User: The target is a DUF5082 domain-containing protein from Cyanobacteriota.

Target sequence: MSKESYKNKMDSIKRDIARKRAEITSWNDKIKDCQAKKKQQREYYSKLIKAARDSSSKASHRSTMNSSLKSIDYSIASYRSNIANIKRGIESLQTALKNTQEAYKKVK

Starting minibinder sequence: SLSEDELEDKVYAIQMEAEKLADEIMDNLPEEQVPKAQKMIHKFEDRIEESDNLGFALQALKLLKSALDRVGNDDEVDFDEFEKELEELEQ

Predicted complex (target, then binder):
Amino acid sequence: MSKESYKNKMDSIKRDIARKRAEITSWNDKIKDCQAKKKQQREYYSKLIKAARDSSSKASHRSTMNSSLKSIDYSIASYRSNIANIKRGIESLQTALKNTQEAYKKVK
Amino acid sequence: SLSEDELEDKVYAIQMEAEKLADEIMDNLPEEQVPKAQKMIHKFEDRIEESDNLGFALQALKLLKSALDRVGNDDEVDFDEFEKELEELEQ
């Protein structure tokens, strides 16, 4: 295998790593959006509970807030799982890159 | 004595503190531990939300704080144990 062949393989692996890192950034942005939505929901229900006239209305708002926040938590957990999977893929690619770099050094 | 309105306000305050602790726990865990932690946390949040007993809600909150302390010390945390302790509080 020629030095040029090894160099092309290394360049391909580096591009794959870069694409996966961009995917992680995209998922992290979605998590940030979910965290902002949770903050907005907490602020919204704070206003509703403060304005509520009786204990039944307050209890209803507390229940609905709990359900709303849990729904967002499930989305965040899913996005974090996607990131974890991508990170494992990057680790495999980094090992392949290291092995290819070592093979490249052996070709004079 | 605590009116029904005052009880609802105090339980709301406990729910908000539990929500903050929940976020801190999940932010400080490896991703592979999050499903078990989330199950435990949501059970705590549900029991606190459903509570008409301020003493129970406060004890559940204290248990959740101890879970955060365990996570913060990088100890391996048995989240099933905390669920069991919560069930024992209700009895």
């Amino acid at each position: 295998m020629s030095k040029e062949s090894y160099k092309n393989k290394m360049d391909s692996i580096k591009r794959d790593i870069a694409r996966k890192r961009a995917e992680i950034t995209s998922w992290n942005d979605k998590i940030k959006d979910c965290q902002a939505k949770k903050k907005q929901q907490r602020e919204y229900y704070s206003k509703l509970i403060k304005a509520a006239r009786d204990s039944s209305s307050k209890a209803s708002h507390r229940s609905t807030m709990n359900s709303s926040l849990k729904s967002i938590d499930y989305s965040i957990a899913s996005y974090r799982s996607n990131i974890a999977n991508i990170k494992r893929g990057i680790e495999s690619l980094q090992t392949a890159l290291k092995n290819t770099q070592e093979a490249y050094k052996k070709v004079k | 004595s605590l009116s029904e309105d005052e009880l609802e306000d105090k339980v709301y305050a406990i729910q908000m503190e539990a929500e903050k602790l929940a976020d801190e726990i999940m932010d400080n865990l490896p991703e592979e531990q999050v499903p078990k932690a989330q199950k435990m946390i949501h059970k705590f949040e549900d029991r606190i939300e459903e509570s008409d007993n301020l003493g129970f809600a406060l004890q559940a909150l204290k248990l959740l704080k101890s879970a955060l302390d365990r996570v913060g010390n990088d100890d391996e945390v048995d989240f099933d144990e905390f669920e069991k302790e919560l069930e024992e509080l209700e009895q």

All structures and binding effects discussed here are computed, not measured in a laboratory.

Binder E19, in helix 1, forms salt bridges with target K38 and R42, rests against L69 and lies near the like-charged D73. Where is E19S predicted to stand relative to the starting design?

Expert: Ahead of it. Serine hydrogen-bonds to target R42 through both backbone and side chain, and binder K20 now meets R42 too. Removing an acid near target D73 may outweigh the lost salt bridges. This variant becomes the incumbent, the best design so far.

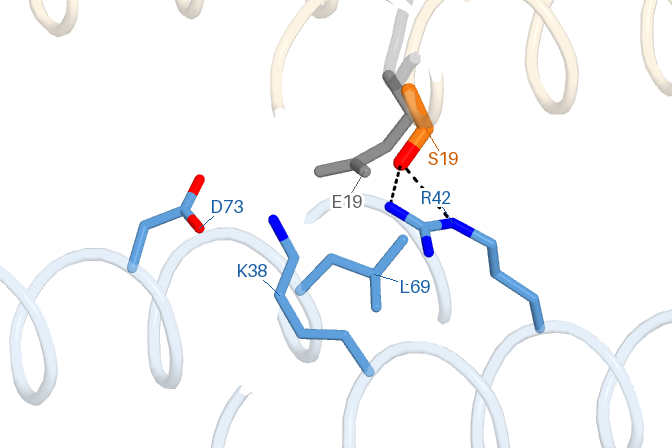
E19S is shown with the old side chain in gray, the new in orange, and target K38, R42, L69 and D73 in blue. Throughout, dashed lines are the polar contacts of just the one model drawn; a bond that most other predictions lack is treated as absent in the text.

User: Binder E45, in helix 2, also sits near the negative charge of target D73. If we make E45H, do we lose predicted affinity?

Expert: Yes, it falls. Histidine only grazes target N66, and binder K20 leaves target R42. Despite D73, an acid may suit this largely positive target face.

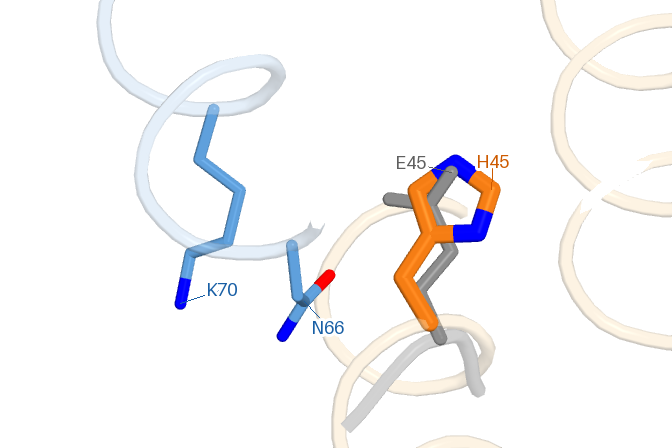
E45H is shown with target N66 and K70.

User: Binder M16, in helix 1, lies against target R42 and M65. Would M16W be a predicted gain or loss for binding?

Expert: A large loss. The variant finds no reliable binding position. A flexible methionine can mold itself to those side chains, whereas the rigid tryptophan ring probably cannot fit.

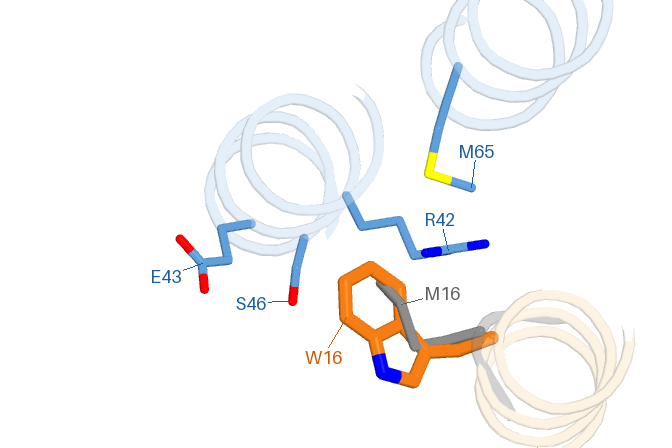
M16W is shown with target R42, E43, S46 and M65.

User: Binder I48, in helix 2, only brushes target R62. Does I48F reduce the modelled affinity?

Expert: Yes, sharply, and the complex becomes uncertain. So faint a contact cannot explain that; the aromatic ring may disturb the binder's own packing.

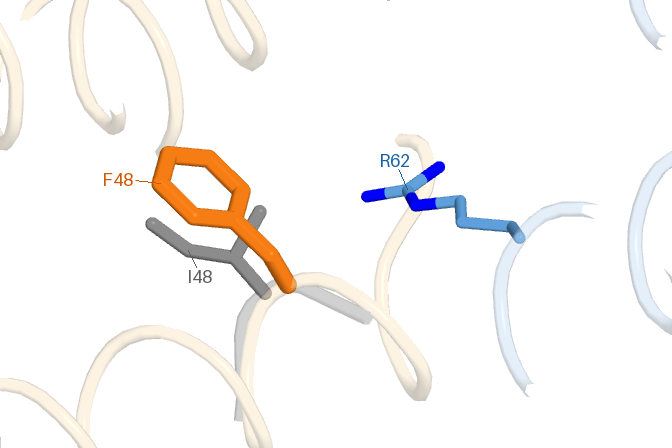
I48F is shown with target R62.

User: Binder Q15, in helix 1, hydrogen-bonds to the backbone and side chain of target R62 and nestles against R62 and M65. Could Q15R cost the binder some of its predicted grip?

Expert: Yes, it loosens greatly. Arginine bonds to target N66 instead. Some contacts appear along helix 2, but binder D5 and E8 both lose target K58. A longer, positive side chain probably sits badly beside R62.

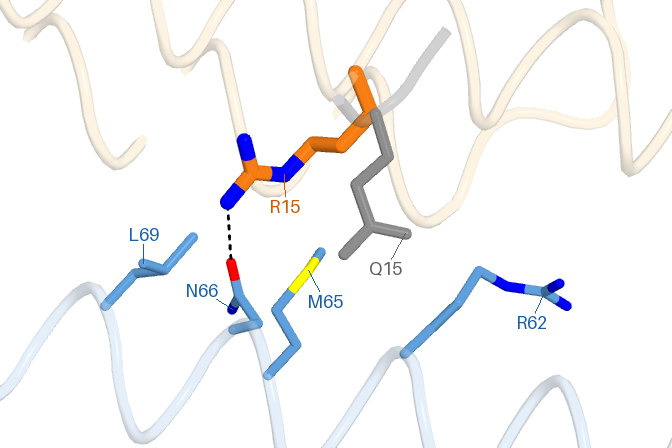
Q15R is shown with target R62, M65, N66 and L69.

User: Binder E8, in helix 1, touches target S55, K58 and A59 and forms a salt bridge with R62. Where does E8W stand against the incumbent in the predictions?

Expert: Behind it. Tryptophan lies against target I49, K58 and R62, but the salt bridge goes, and binder E4, D5 and D9 lose contacts with target S55 or K58. New hydrogen bonds to target N66 apparently cannot compensate for unsettling this acidic cluster.

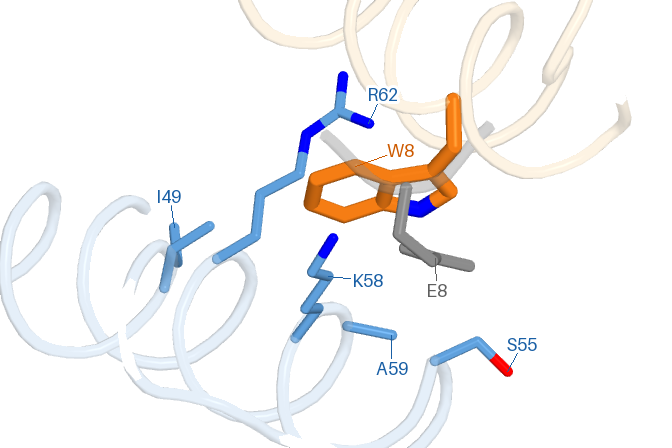
E8W is shown with target I49, S55, K58, A59 and R62.

User: Binder E4, early in helix 1, hydrogen-bonds to target S55. With E4Y, do we lose computed affinity?

Expert: No, it is roughly kept. Tyrosine merely skims S55, and binder K20 slips off target R42. The peripheral hydrogen bond seems dispensable, but with no clear gain, the incumbent stays.

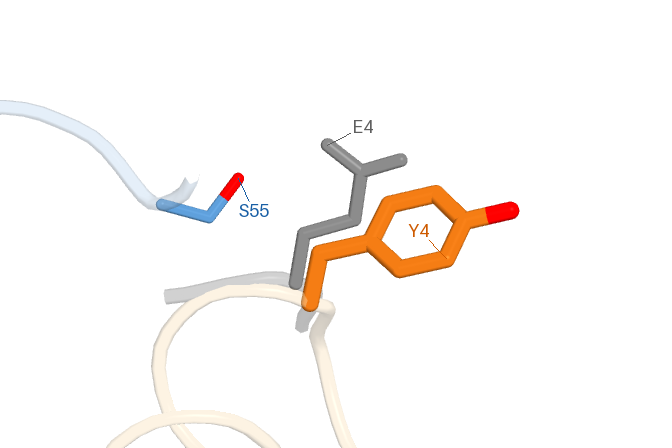
E4Y is shown with target S55.

User: Returning to binder I48 and its light touch on target R62, would I48L be a gain or a loss in modelled binding?

Expert: A loss, though milder than with phenylalanine. Leucine still only brushes R62, which gains a hydrogen bond from the backbone of binder S51 but loses binder V11. Both results suggest that isoleucine's shape helps position the binder's helices.

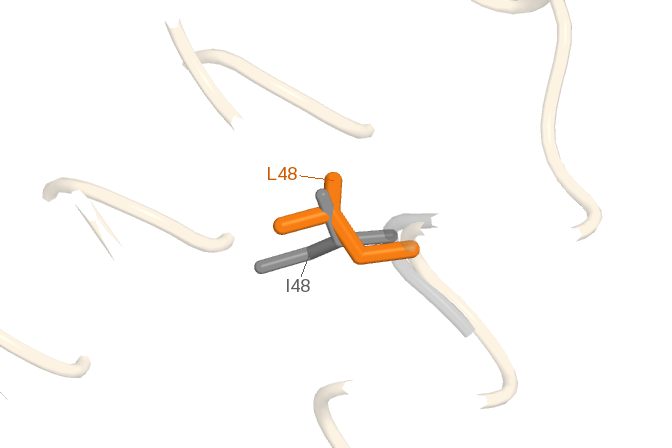
I48L is shown with no target residue close enough to draw.

User: Binder H42, in helix 2, sits against target K70, D73 and Y74 and hydrogen-bonds to D73. Does H42F reduce the predicted affinity?

Expert: Yes, severely, leaving no dependable docking arrangement. Phenylalanine keeps a ring but cannot donate a hydrogen bond, so it would likely cover target D73 without satisfying it.

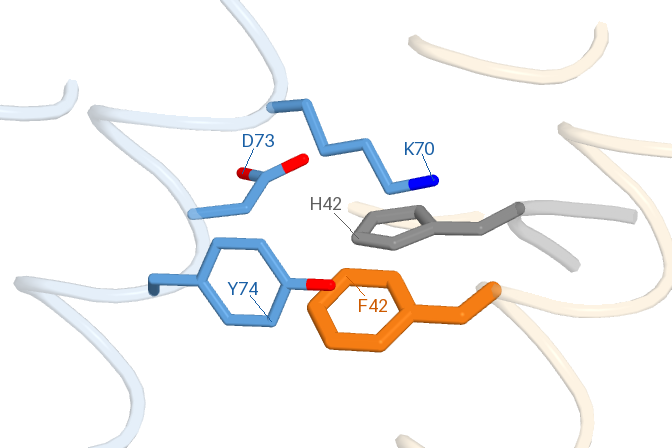
H42F is shown with target K70, D73 and Y74.

User: Binder E31, at the start of helix 2, now makes only glancing contact with target R80. Could E31D weaken the computed grip?

Expert: No, the predicted grip tightens. Aspartate forms salt bridges with target R80 and K87 and touches A84. Although binder D27 loses its bridge to R80, the backbones of binder M26 and L29 now bond to that arginine, and binder V34 meets target A77. The shorter acid seems to let this end settle closer. E31D joins E19S in the incumbent.

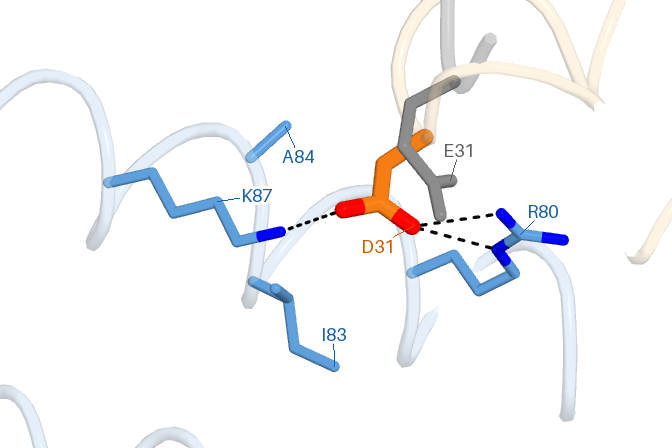
E31D is shown with target R80, I83, A84 and K87.

User: Binder A13, in helix 1, has no lasting contact with the target. Where would the predictions place A13E relative to the incumbent?

Expert: About level with it. Glutamate finds no steady partner either, so its charge probably matters little here. The substitution is not kept.

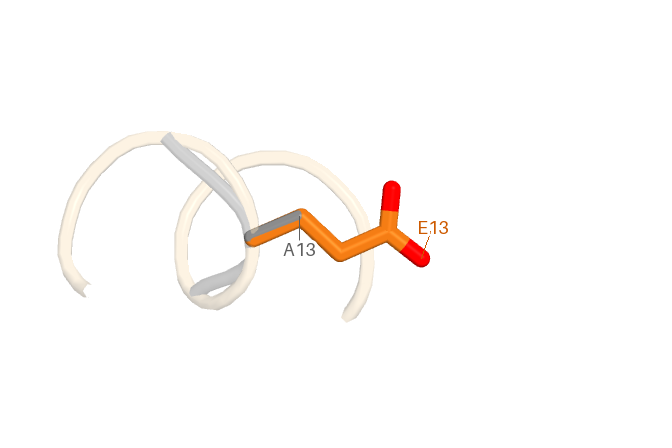
A13E is shown with no target residue within drawing range.

User: Binder V34, in helix 2, leans on target A77 and R80. If we make V34D, do we lose modelled affinity?

Expert: Yes, it falls steeply, and the binder's placement becomes unreliable. Even with R80 nearby, burying a charge against A77 is probably costly where valine offers a nonpolar surface.

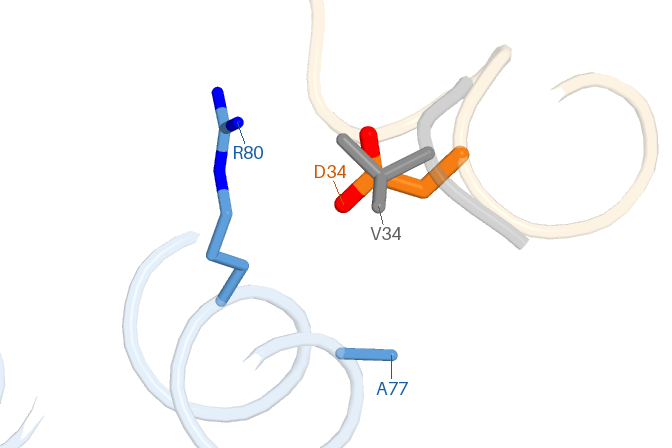
V34D, overlaid on the earlier design's pose, is shown with target A77 and R80.

User: Binder Q38, in helix 2, rests on target D73 and hydrogen-bonds to its backbone. Would Q38K be a predicted gain or loss?

Expert: A large loss, with no trustworthy bound structure. Lysine could in principle pair with D73, but the surrounding target lysines and arginines may repel it.

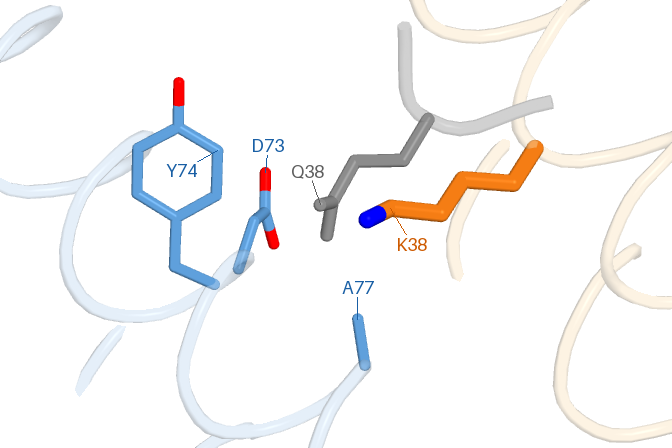
Q38K is shown with target D73, Y74 and A77.

User: Binder E45 still lies near the like charge of target D73. Does E45K reduce the computed affinity?

Expert: Yes, far more than histidine does, and no convincing complex emerges. Both substitutions fit the idea that the target's overall positive charge matters more here than D73 alone.

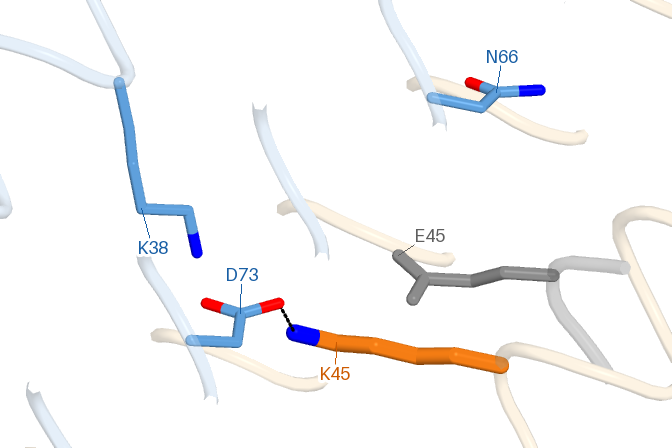
E45K is shown with target K38, N66 and D73.

User: Binder Q15 retains its hydrogen bonds to target R62 and its contact with M65. Could Q15N cost some predicted grip?

Expert: Yes, a great deal. Asparagine loses the R62 bonds and hardly reaches M65, and binder Y12 also leaves M65. Since both longer arginine and shorter asparagine fare badly, the site seems to need glutamine's reach and neutral amide.

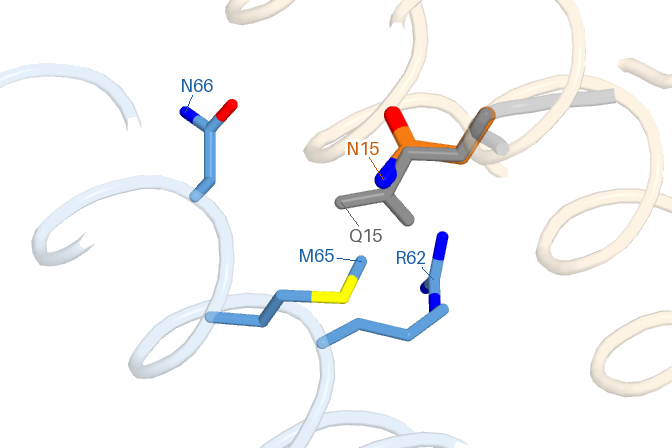
Q15N is shown with target R62, M65 and N66.

User: Binder M26, in helix 1, hydrogen-bonds to target R80 through its backbone. Where is M26I predicted to stand relative to the incumbent?

Expert: Ahead of it, so it is kept. The backbone bond persists, binder K20 touches target R42 again, and binder Q38 loses its hydrogen bond to target D73. These shifts do not clearly explain the gain; isoleucine may improve packing within the binder.

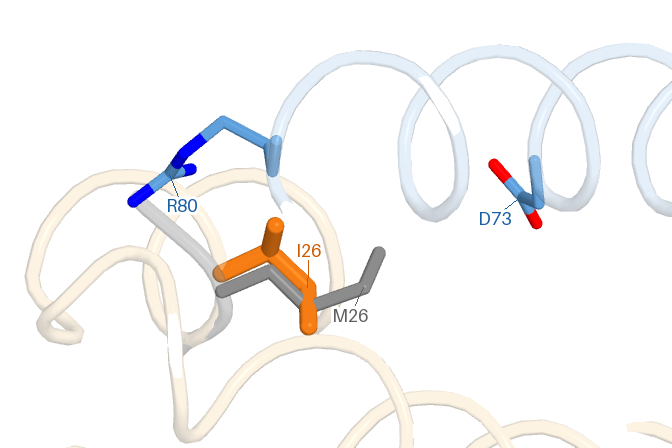
M26I is shown with target D73 and R80.

User: Which design is best overall, and what does this target want from a binder?

Expert: The best is E19S+M26I+E31D, predicted to bind far better than the start, with a confidently modelled interface.

Final sequence: SLSEDELEDKVYAIQMEASKLADEIIDNLPDEQVPKAQKMIHKFEDRIEESDNLGFALQALKLLKSALDRVGNDDEVDFDEFEKELEELEQ

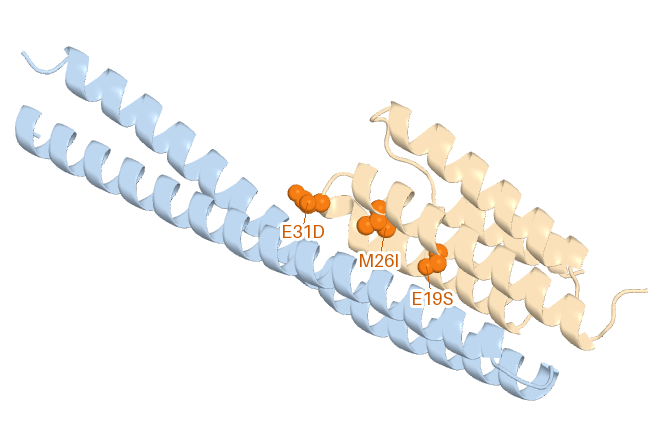
The final complex shows the target in pale blue, the binder in pale orange and the side chains changed from the start as orange spheres.

The predictions favor acids facing the target's positive residues: binder E8 at target R62, D5 and D9 at K58, and the short D31 at R80 and K87. Binder D23, D46 and Y12 also make interface contacts, though no variant tests them.

Toward the middle, the predictions favor closely fitted side chains: glutamine at binder 15 for target R62, flexible methionine at 16 against R42 and M65, small serine at 19 beside R42, and glutamine at 38 and histidine at 42 against D73. They also prefer nonpolar valine at binder 34 against target A77, glutamate at 45, and isoleucine at 26 and 48, perhaps for the binder's own structure.

Binder positions 4 and 13 tolerate the substitutions tried. The changes to avoid, by these predictions, are aromatic bulk at binder 8, 16 or 48, a nonpolar ring at 42, an acid at 34, and positive charge at 15, 38 or 45.